The starting design was a nanobody directed at an XRE family transcriptional regulator from Bacteroidota, possibly a single domain of that protein. It sat against a largely helical face, with its CDR3 loop on a patch of aromatic and aliphatic side chains and the other loops and framework alongside. Nothing described here was made or assayed: the structures and the effects on binding are all computed.

Target sequence: MGREQKYLAKGENDHPDLGNFVHWYILEFQLKKKDIADTLQILPTTLNQYFKKRSMQFGILWRLSQAMKFNLVMAIGEHLNIPFETKVEKELRAELVEKEELIKTMEIELGVYKRIVEK

Starting nanobody: QVQLAESGGGLVQAGGSLRLSCAASGRTSSIFMMGWFRQAPGKERDFVAGITWLGGTTYYADSVKGRFTITRDNYKNTLYLQMDSLKPEDTAVYYCKGILDFSLFTGGESVWGQGTLVTVSS

The predicted pose of the binder on its target:
Amino acid sequence: MGREQKYLAKGENDHPDLGNFVHWYILEFQLKKKDIADTLQILPTTLNQYFKKRSMQFGILWRLSQAMKFNLVMAIGEHLNIPFETKVEKELRAELVEKEELIKTMEIELGVYKRIVEK
Amino acid sequence: QVQLAESGGGLVQAGGSLRLSCAASGRTSSIFMMGWFRQAPGKERDFVAGITWLGGTTYYADSVKGRFTITRDNYKNTLYLQMDSLKPEDTAVYYCKGILDFSLFTGGESVWGQGTLVTVSS
């Protein structure tokens, strides 16, 4: 069975077909269209029309992300391929520096012990 | 390639508990999401629970909310399903599913385990 949806745009230098992706996500995880439409305060038929559109208003994208529990904004941002450092990434980088300094200290201490044991 | 192997199925009395495991092997870095499905005799395969691999966001079918808990261990590349307050209606073959190589343009590639039987007796 083909993994690609045949009607998706092939080029990745533009934004993805958002309606098609949202439709795929809903079907894949068996989310209820009625619950999503209720969250967006629209009719299910209106939601079906969004599936057919390549783009959508940002407010709709935002609320869809919340209803689907999938961060479309970040996923699109990752595809945009413009550098951006999240708060978590900054914190992890700082922690990495701390651990690297600890490793250096431990290596020095090990070297001292080796010299003592070897005389 | 990713391969999935379920374990932990068996016979349990109603009201009891059971924990299913699904071990992933191979190119596990390609895993975007994993989930559990079940198929009772003569019925279609139904969604039970799902979890995003990095973010840990969980989804549950209404029939299992409050009774089942999906978790994952990224170090062991293992998905778990803790099943509590089991009912005879939960009797089914339980399948592990992974979604790999995720893209907003193509979705993802599905991979399935071979299933593990859970039987809940009254």

Residues are numbered sequentially along each chain, not by an antibody scheme. In CDR3, Ile99, Phe102, Leu104 and Phe105 covered a stretch of the target running from Phe29 past Phe21 to His79. The binder's Lys97 and Asp62 formed salt bridges with target Glu28 and Lys32, respectively.

The first variant had lysine in place of both Tyr59 and Gly108 of the binder. Tyr59, in CDR2, had hydrogen-bonded to target Tyr25 and the backbone of Met68 and Lys69, also packing against Lys69; Gly108, in CDR3, had grazed target Trp24. Predicted affinity was much lower. No reliable pose emerged, and neither change could be blamed separately.

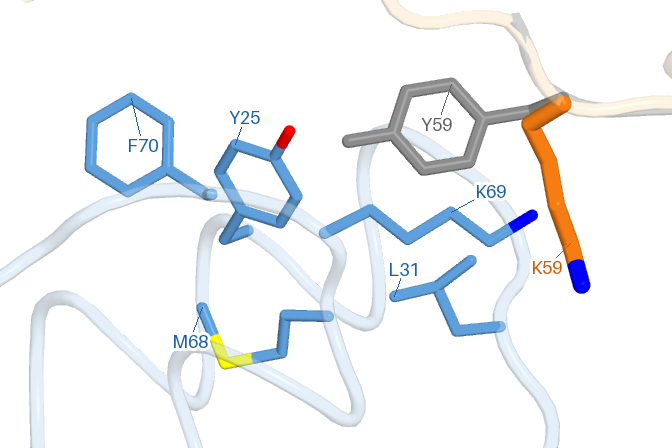
Lysine (orange) in place of Tyr59 (gray), overlaid on the earlier pose, with target residues including Tyr25, Met68 and Lys69 in blue. In every panel, a dashed line is a polar contact in that particular model; the description keeps to bonds found in a majority of the models.

The same sites next received phenylalanine in place of Tyr59 and proline in place of Gly108. This variant was predicted to bind far more weakly and could not be placed with confidence. Phenylalanine lacks tyrosine's hydroxyl and proline restricts the backbone, so either might have mattered.

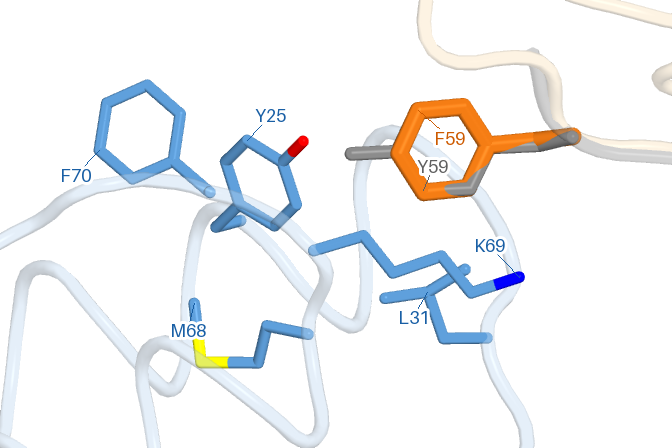
Phenylalanine in place of Tyr59, with target Tyr25, Met68 and Lys69.

Asparagine in place of Tyr59 was paired with tryptophan in place of Met33, a CDR1 residue resting on target Phe29. Predicted affinity rose, and this became the best design so far. Trp33 touched target Phe29 and Gln30, and Asn59 hydrogen-bonded to the Gln30 backbone. The binder's Phe37 also reached Gln30 and its Phe102 reached Trp24, although its Lys65 came near the like-charged target Lys32. Closer packing around Phe29 and Gln30 may explain the pair's gain.

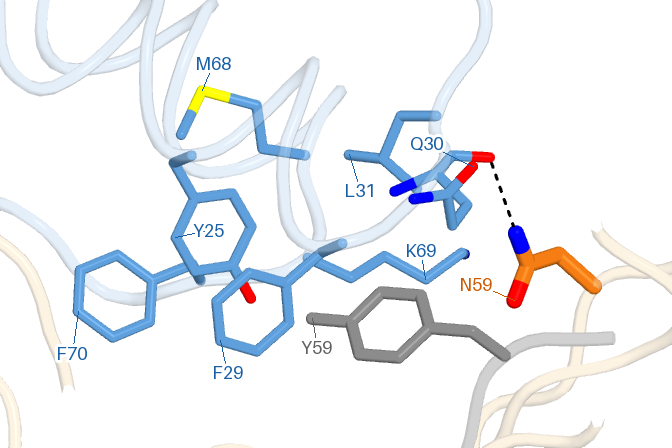
Asparagine in place of Tyr59, with target Tyr25, Phe29, Gln30 and Lys69.

On that background came isoleucine in place of Phe102 and methionine in place of Phe105. Phe102 had lain among target Phe21, Trp24, Tyr25, Phe29 and Phe70, and Phe105 against target His15, Pro16 and His79. The variant was predicted to bind more tightly, and both changes were carried forward. Ile102 kept its aromatic neighbors except Tyr25, which the binder's Phe32 picked up, while Met105 retained Pro16 and His79. Together, the aliphatic side chains may have fitted this surface more easily than rigid rings.

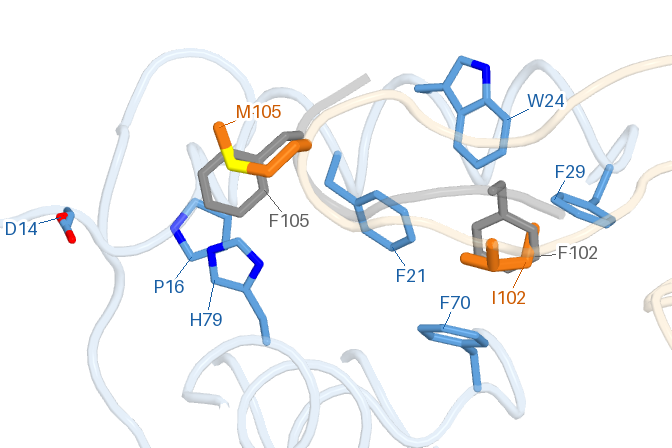
Isoleucine in place of Phe102 and methionine in place of Phe105, with target Pro16, Phe21, Trp24, Phe70 and His79.

Asparagine in place of Lys97 altered the CDR3 partner of target Glu28. Predicted affinity fell sharply, and no dependable pose was found. A short, neutral amide may suit this spot poorly, though the effects of charge and shape could not be separated.

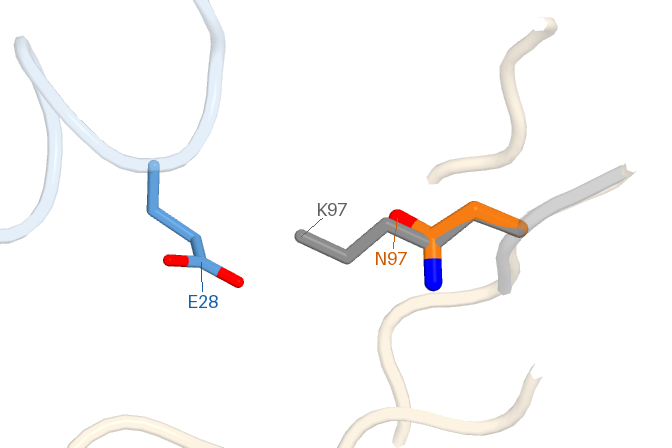
Asparagine in place of Lys97, overlaid on the earlier pose, with target Glu28.

Another variant carried proline in place of Phe32 and aspartate in place of Ser103. Phe32, in CDR1, had packed against target Tyr25, Phe29 and Phe70, whereas Ser103, in CDR3, only brushed Phe21. Predicted affinity was about the same, and neither change was kept. Pro32 made no lasting contact and Asp103 stayed peripheral. Trp33 gained target Gln30, but Asn59 lost a hydrogen bond to the Phe29 backbone and Ile102 left Trp24. The contacts do not explain why these losses cost so little.

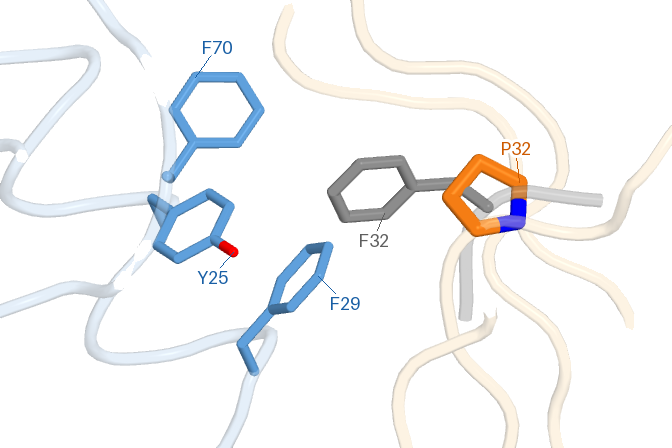
Proline in place of Phe32, with target Tyr25, Phe29 and Phe70.

Proline in place of Ile99, which lay on target Glu28 and Phe29, was combined with valine in place of Ile102, in the aromatic patch. Binding was predicted to be much weaker, with no trustworthy pose. A distorted CDR3, a less well filled patch, or both could have been responsible.

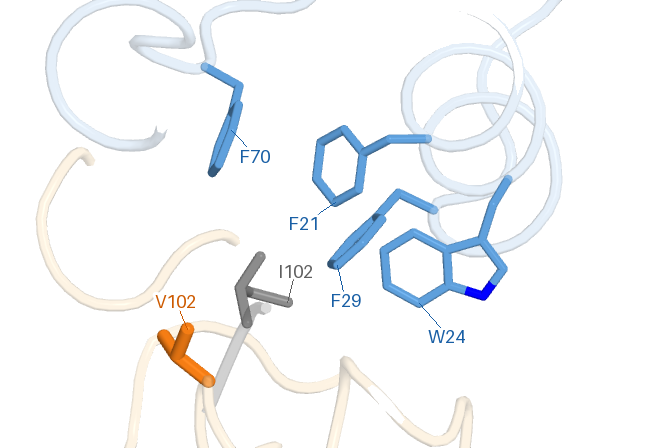
Valine in place of Ile102, overlaid on the earlier pose, with target Phe21, Trp24, Phe29 and Phe70.

Valine in place of Ser103 and phenylalanine in place of Gly108 enlarged residues that had only skimmed target Phe21 and Trp24. Predicted affinity dropped steeply. Phe108 packed on both rings, Val103 grazed target His79, and Leu104 and Met105 gained contacts, but Ile102 lost target Phe21, Trp24 and Phe29. The new ring may have crowded it out.

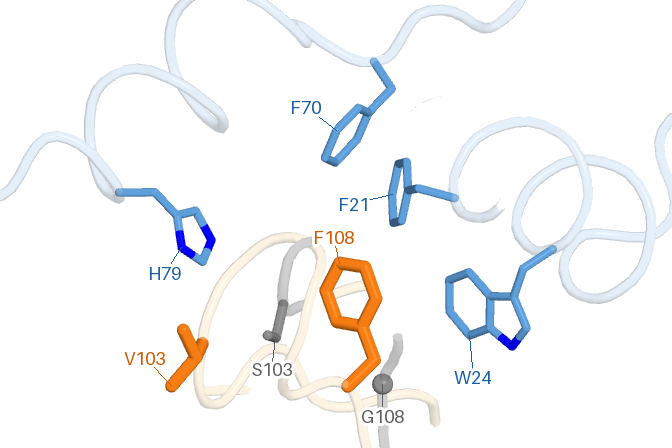
Phenylalanine in place of Gly108 and valine in place of Ser103, with target Phe21, Trp24 and His79.

Tyrosine in place of Gly108, beside target Trp24, was then tried alone. It was predicted to bind far more weakly. Tyr108 packed against target Trp24 and Glu28, while Ile102 lost Phe70, suggesting that a side chain here disturbed the seating of the loop.

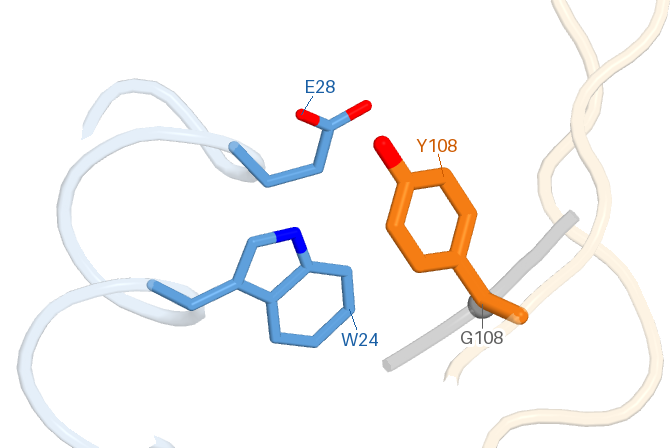
Tyrosine in place of Gly108, with target Trp24 and Glu28.

Glycine in place of Thr57, a CDR2 residue just touching target Lys69, accompanied valine in place of Ser103, near target Phe21. Predicted affinity was lower. Gly57 had no steady contact and Val103 remained marginal, so the contacts offer little explanation.

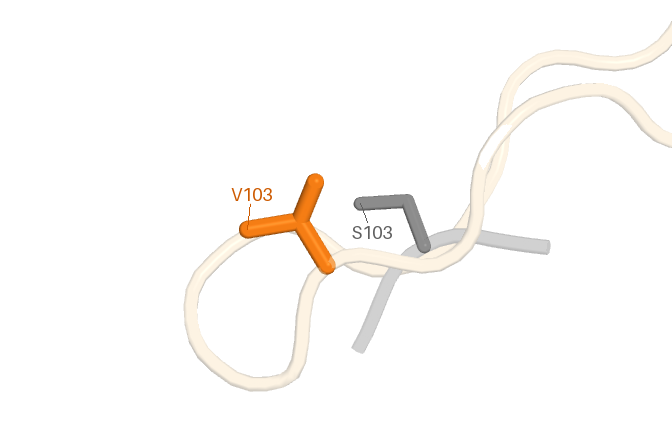
Valine in place of Ser103, with no target residue close enough to be drawn.

The next variant had glutamine in place of Lys97, the partner of target Glu28, and glutamate in place of Leu104, which had nestled among target Pro16, Phe21, Ala75 and Ile76. A large loss of affinity was predicted, and the pose was uncertain. A carboxylate would plausibly be unwelcome in that nonpolar pocket, but the change at 97 may also have contributed.

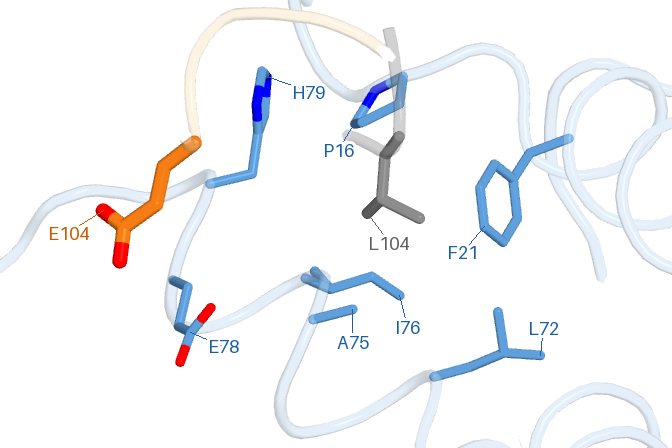
Glutamate in place of Leu104, overlaid on the earlier pose, with target Pro16, Phe21, Ala75 and Ile76.

Serine in place of Leu104 altered the occupant of that pocket alone. The variant was predicted to bind more weakly. The pose shifted: Ser104 merely brushed target His79, Ile102 traded Phe21 for Tyr25, and Met105 moved onto Phe21 and Ala75. Methionine apparently could not fully make up for the missing leucine.

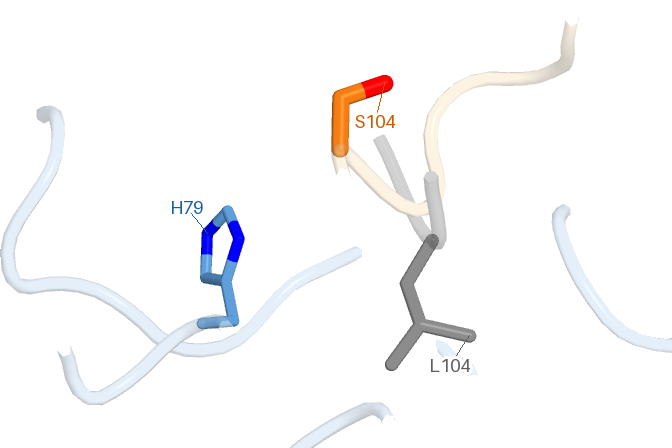
Serine in place of Leu104, with the earlier binder overlaid on the new pose, and target His79.

Asparagine in place of Gly108 put a modest polar group at the edge of target Trp24. Predicted affinity was much lower. Asn108 packed on Trp24, and the binder's Phe32 lost target Tyr25. Since both an amide and a ring were costly, the loop probably needed glycine's small size or backbone freedom.

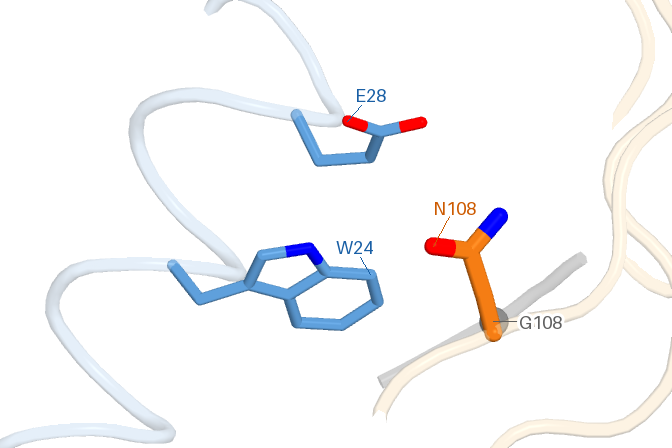
Asparagine in place of Gly108, with target Trp24 and Glu28.

Threonine in place of Ile99, on target Glu28 and Phe29, came with leucine in place of Gly108, by target Trp24. The pair was predicted to bind much more weakly. Leu108 spread across all of those residues, Thr99 touched only Phe29, and Ile102 gained target Tyr25. The result was consistent with the other replacements of Gly108, although it did not isolate either change.

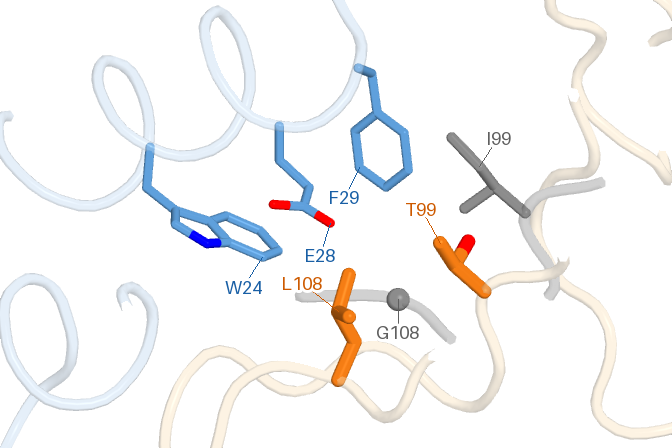
Leucine in place of Gly108 and threonine in place of Ile99, with target Trp24, Glu28 and Phe29.

Valine in place of Asn59, which hydrogen-bonded to the backbone of target Phe29 and Gln30, was joined by arginine in place of Lys97, opposite target Glu28. Predicted affinity hardly moved, and the best design so far stood. Arg97 preserved the salt bridge and Val59 packed on Gln30, so the hydrogen bonds from 59 seemed replaceable.

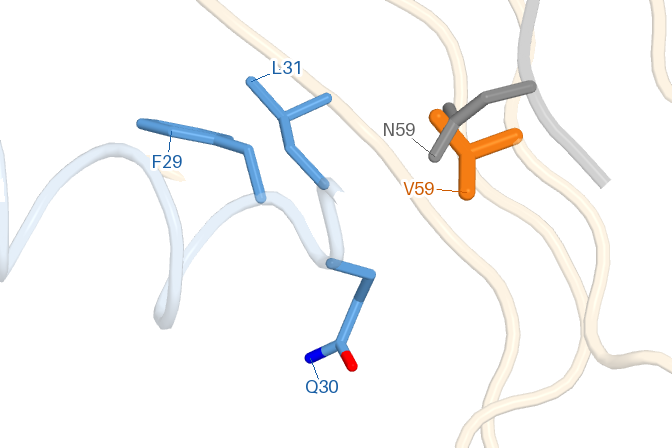
Valine in place of Asn59, with target Phe29, Gln30 and Leu31.

Histidine in place of Lys97 again changed the side chain facing target Glu28. Predicted affinity was essentially unchanged, and lysine was retained. His97 made only glancing contact with Glu28, so the salt bridge was apparently dispensable. The contacts do not reveal why histidine was tolerated when asparagine was not.

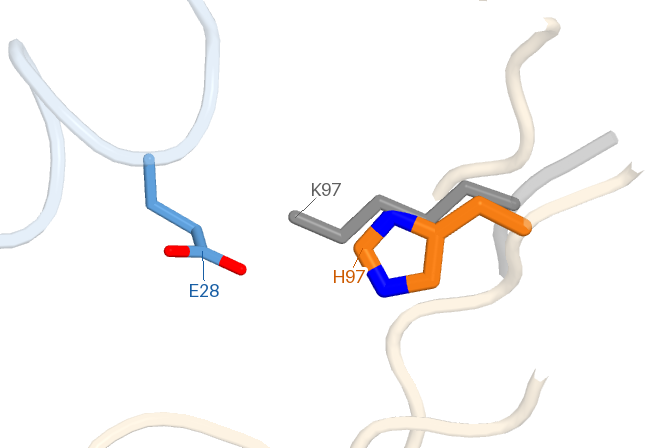
Histidine in place of Lys97, with target Glu28.

Threonine in place of Ile99, against target Glu28 and Phe29, was then introduced by itself. Predicted affinity was higher, making this the best design so far. Thr99 packed on target Trp24, Glu28 and Phe29 and hydrogen-bonded to Glu28. Threonine keeps isoleucine's branched shape while offering a hydroxyl, which probably suited this border between aromatic rings and an acid. The result also implicated Leu108 in the earlier pair's loss.

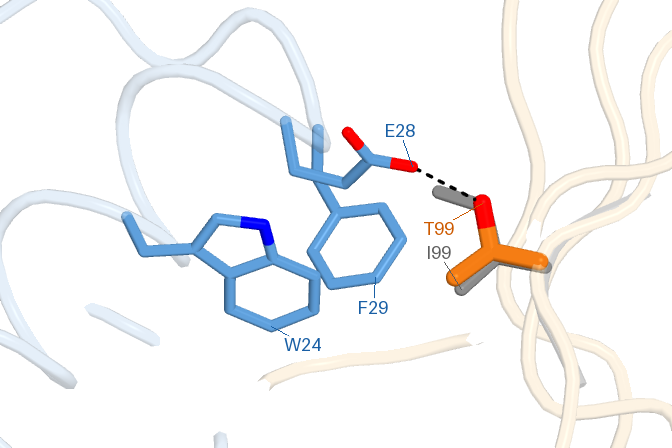
Threonine in place of Ile99, with target Trp24, Glu28 and Phe29.

Phenylalanine in place of Thr99, at that border, was combined with glycine in place of Leu104, in the nonpolar pocket. Binding was predicted to be far weaker, and no convincing pose was obtained. Losing the hydroxyl, adding bulk and emptying the pocket could each have played a part.

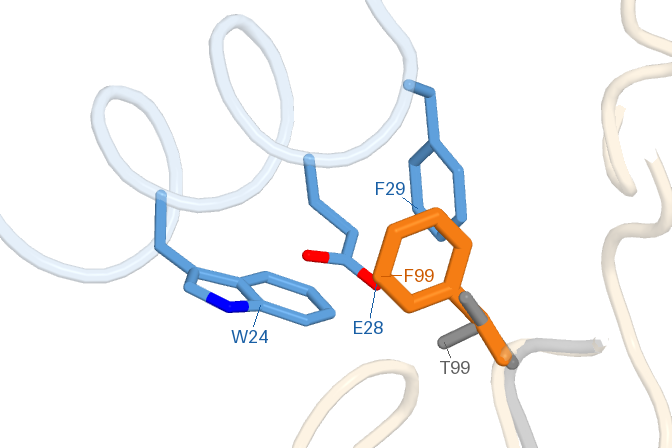
Phenylalanine in place of Thr99, overlaid on the earlier pose, with target Trp24, Glu28 and Phe29.

The best design overall carried Trp33, Asn59, Thr99, Ile102 and Met105. It was predicted to bind much more tightly than the starting nanobody, with moderate confidence in the modelled interface.

Final nanobody: QVQLAESGGGLVQAGGSLRLSCAASGRTSSIFWMGWFRQAPGKERDFVAGITWLGGTTNYADSVKGRFTITRDNYKNTLYLQMDSLKPEDTAVYYCKGTLDISLMTGGESVWGQGTLVTVSS

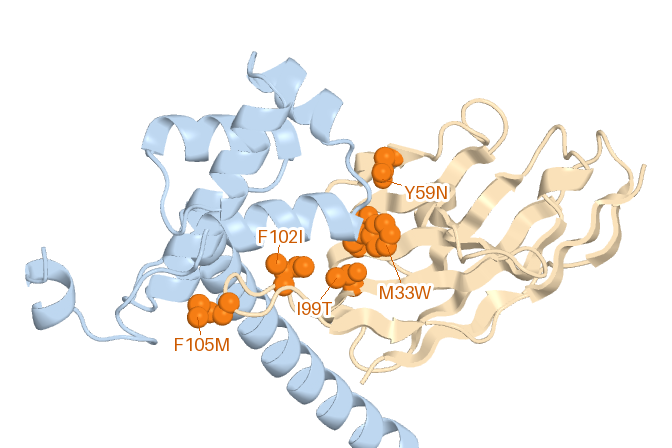
The final complex, with the target pale blue, the binder pale orange and the side chains that differ from the start as orange spheres.

The predictions favor a nanobody whose CDR3 covers the target's hydrophobic face with aliphatic side chains: leucine at 104 against Pro16, Phe21, Ala75 and Ile76, and isoleucine at 102 in the aromatic patch, paired with methionine at 105 by His79. Near target Glu28, they favor threonine at 99, able both to pack and to hydrogen-bond, and lysine at 97, where arginine and histidine also appeared acceptable. Tryptophan at 33 and asparagine at 59 were favored together around target Phe29 and Gln30. They argue against asparagine at 97, small or polar residues at 104, and above all any replacement of Gly108, where added contact with the target came with much lower predicted affinity.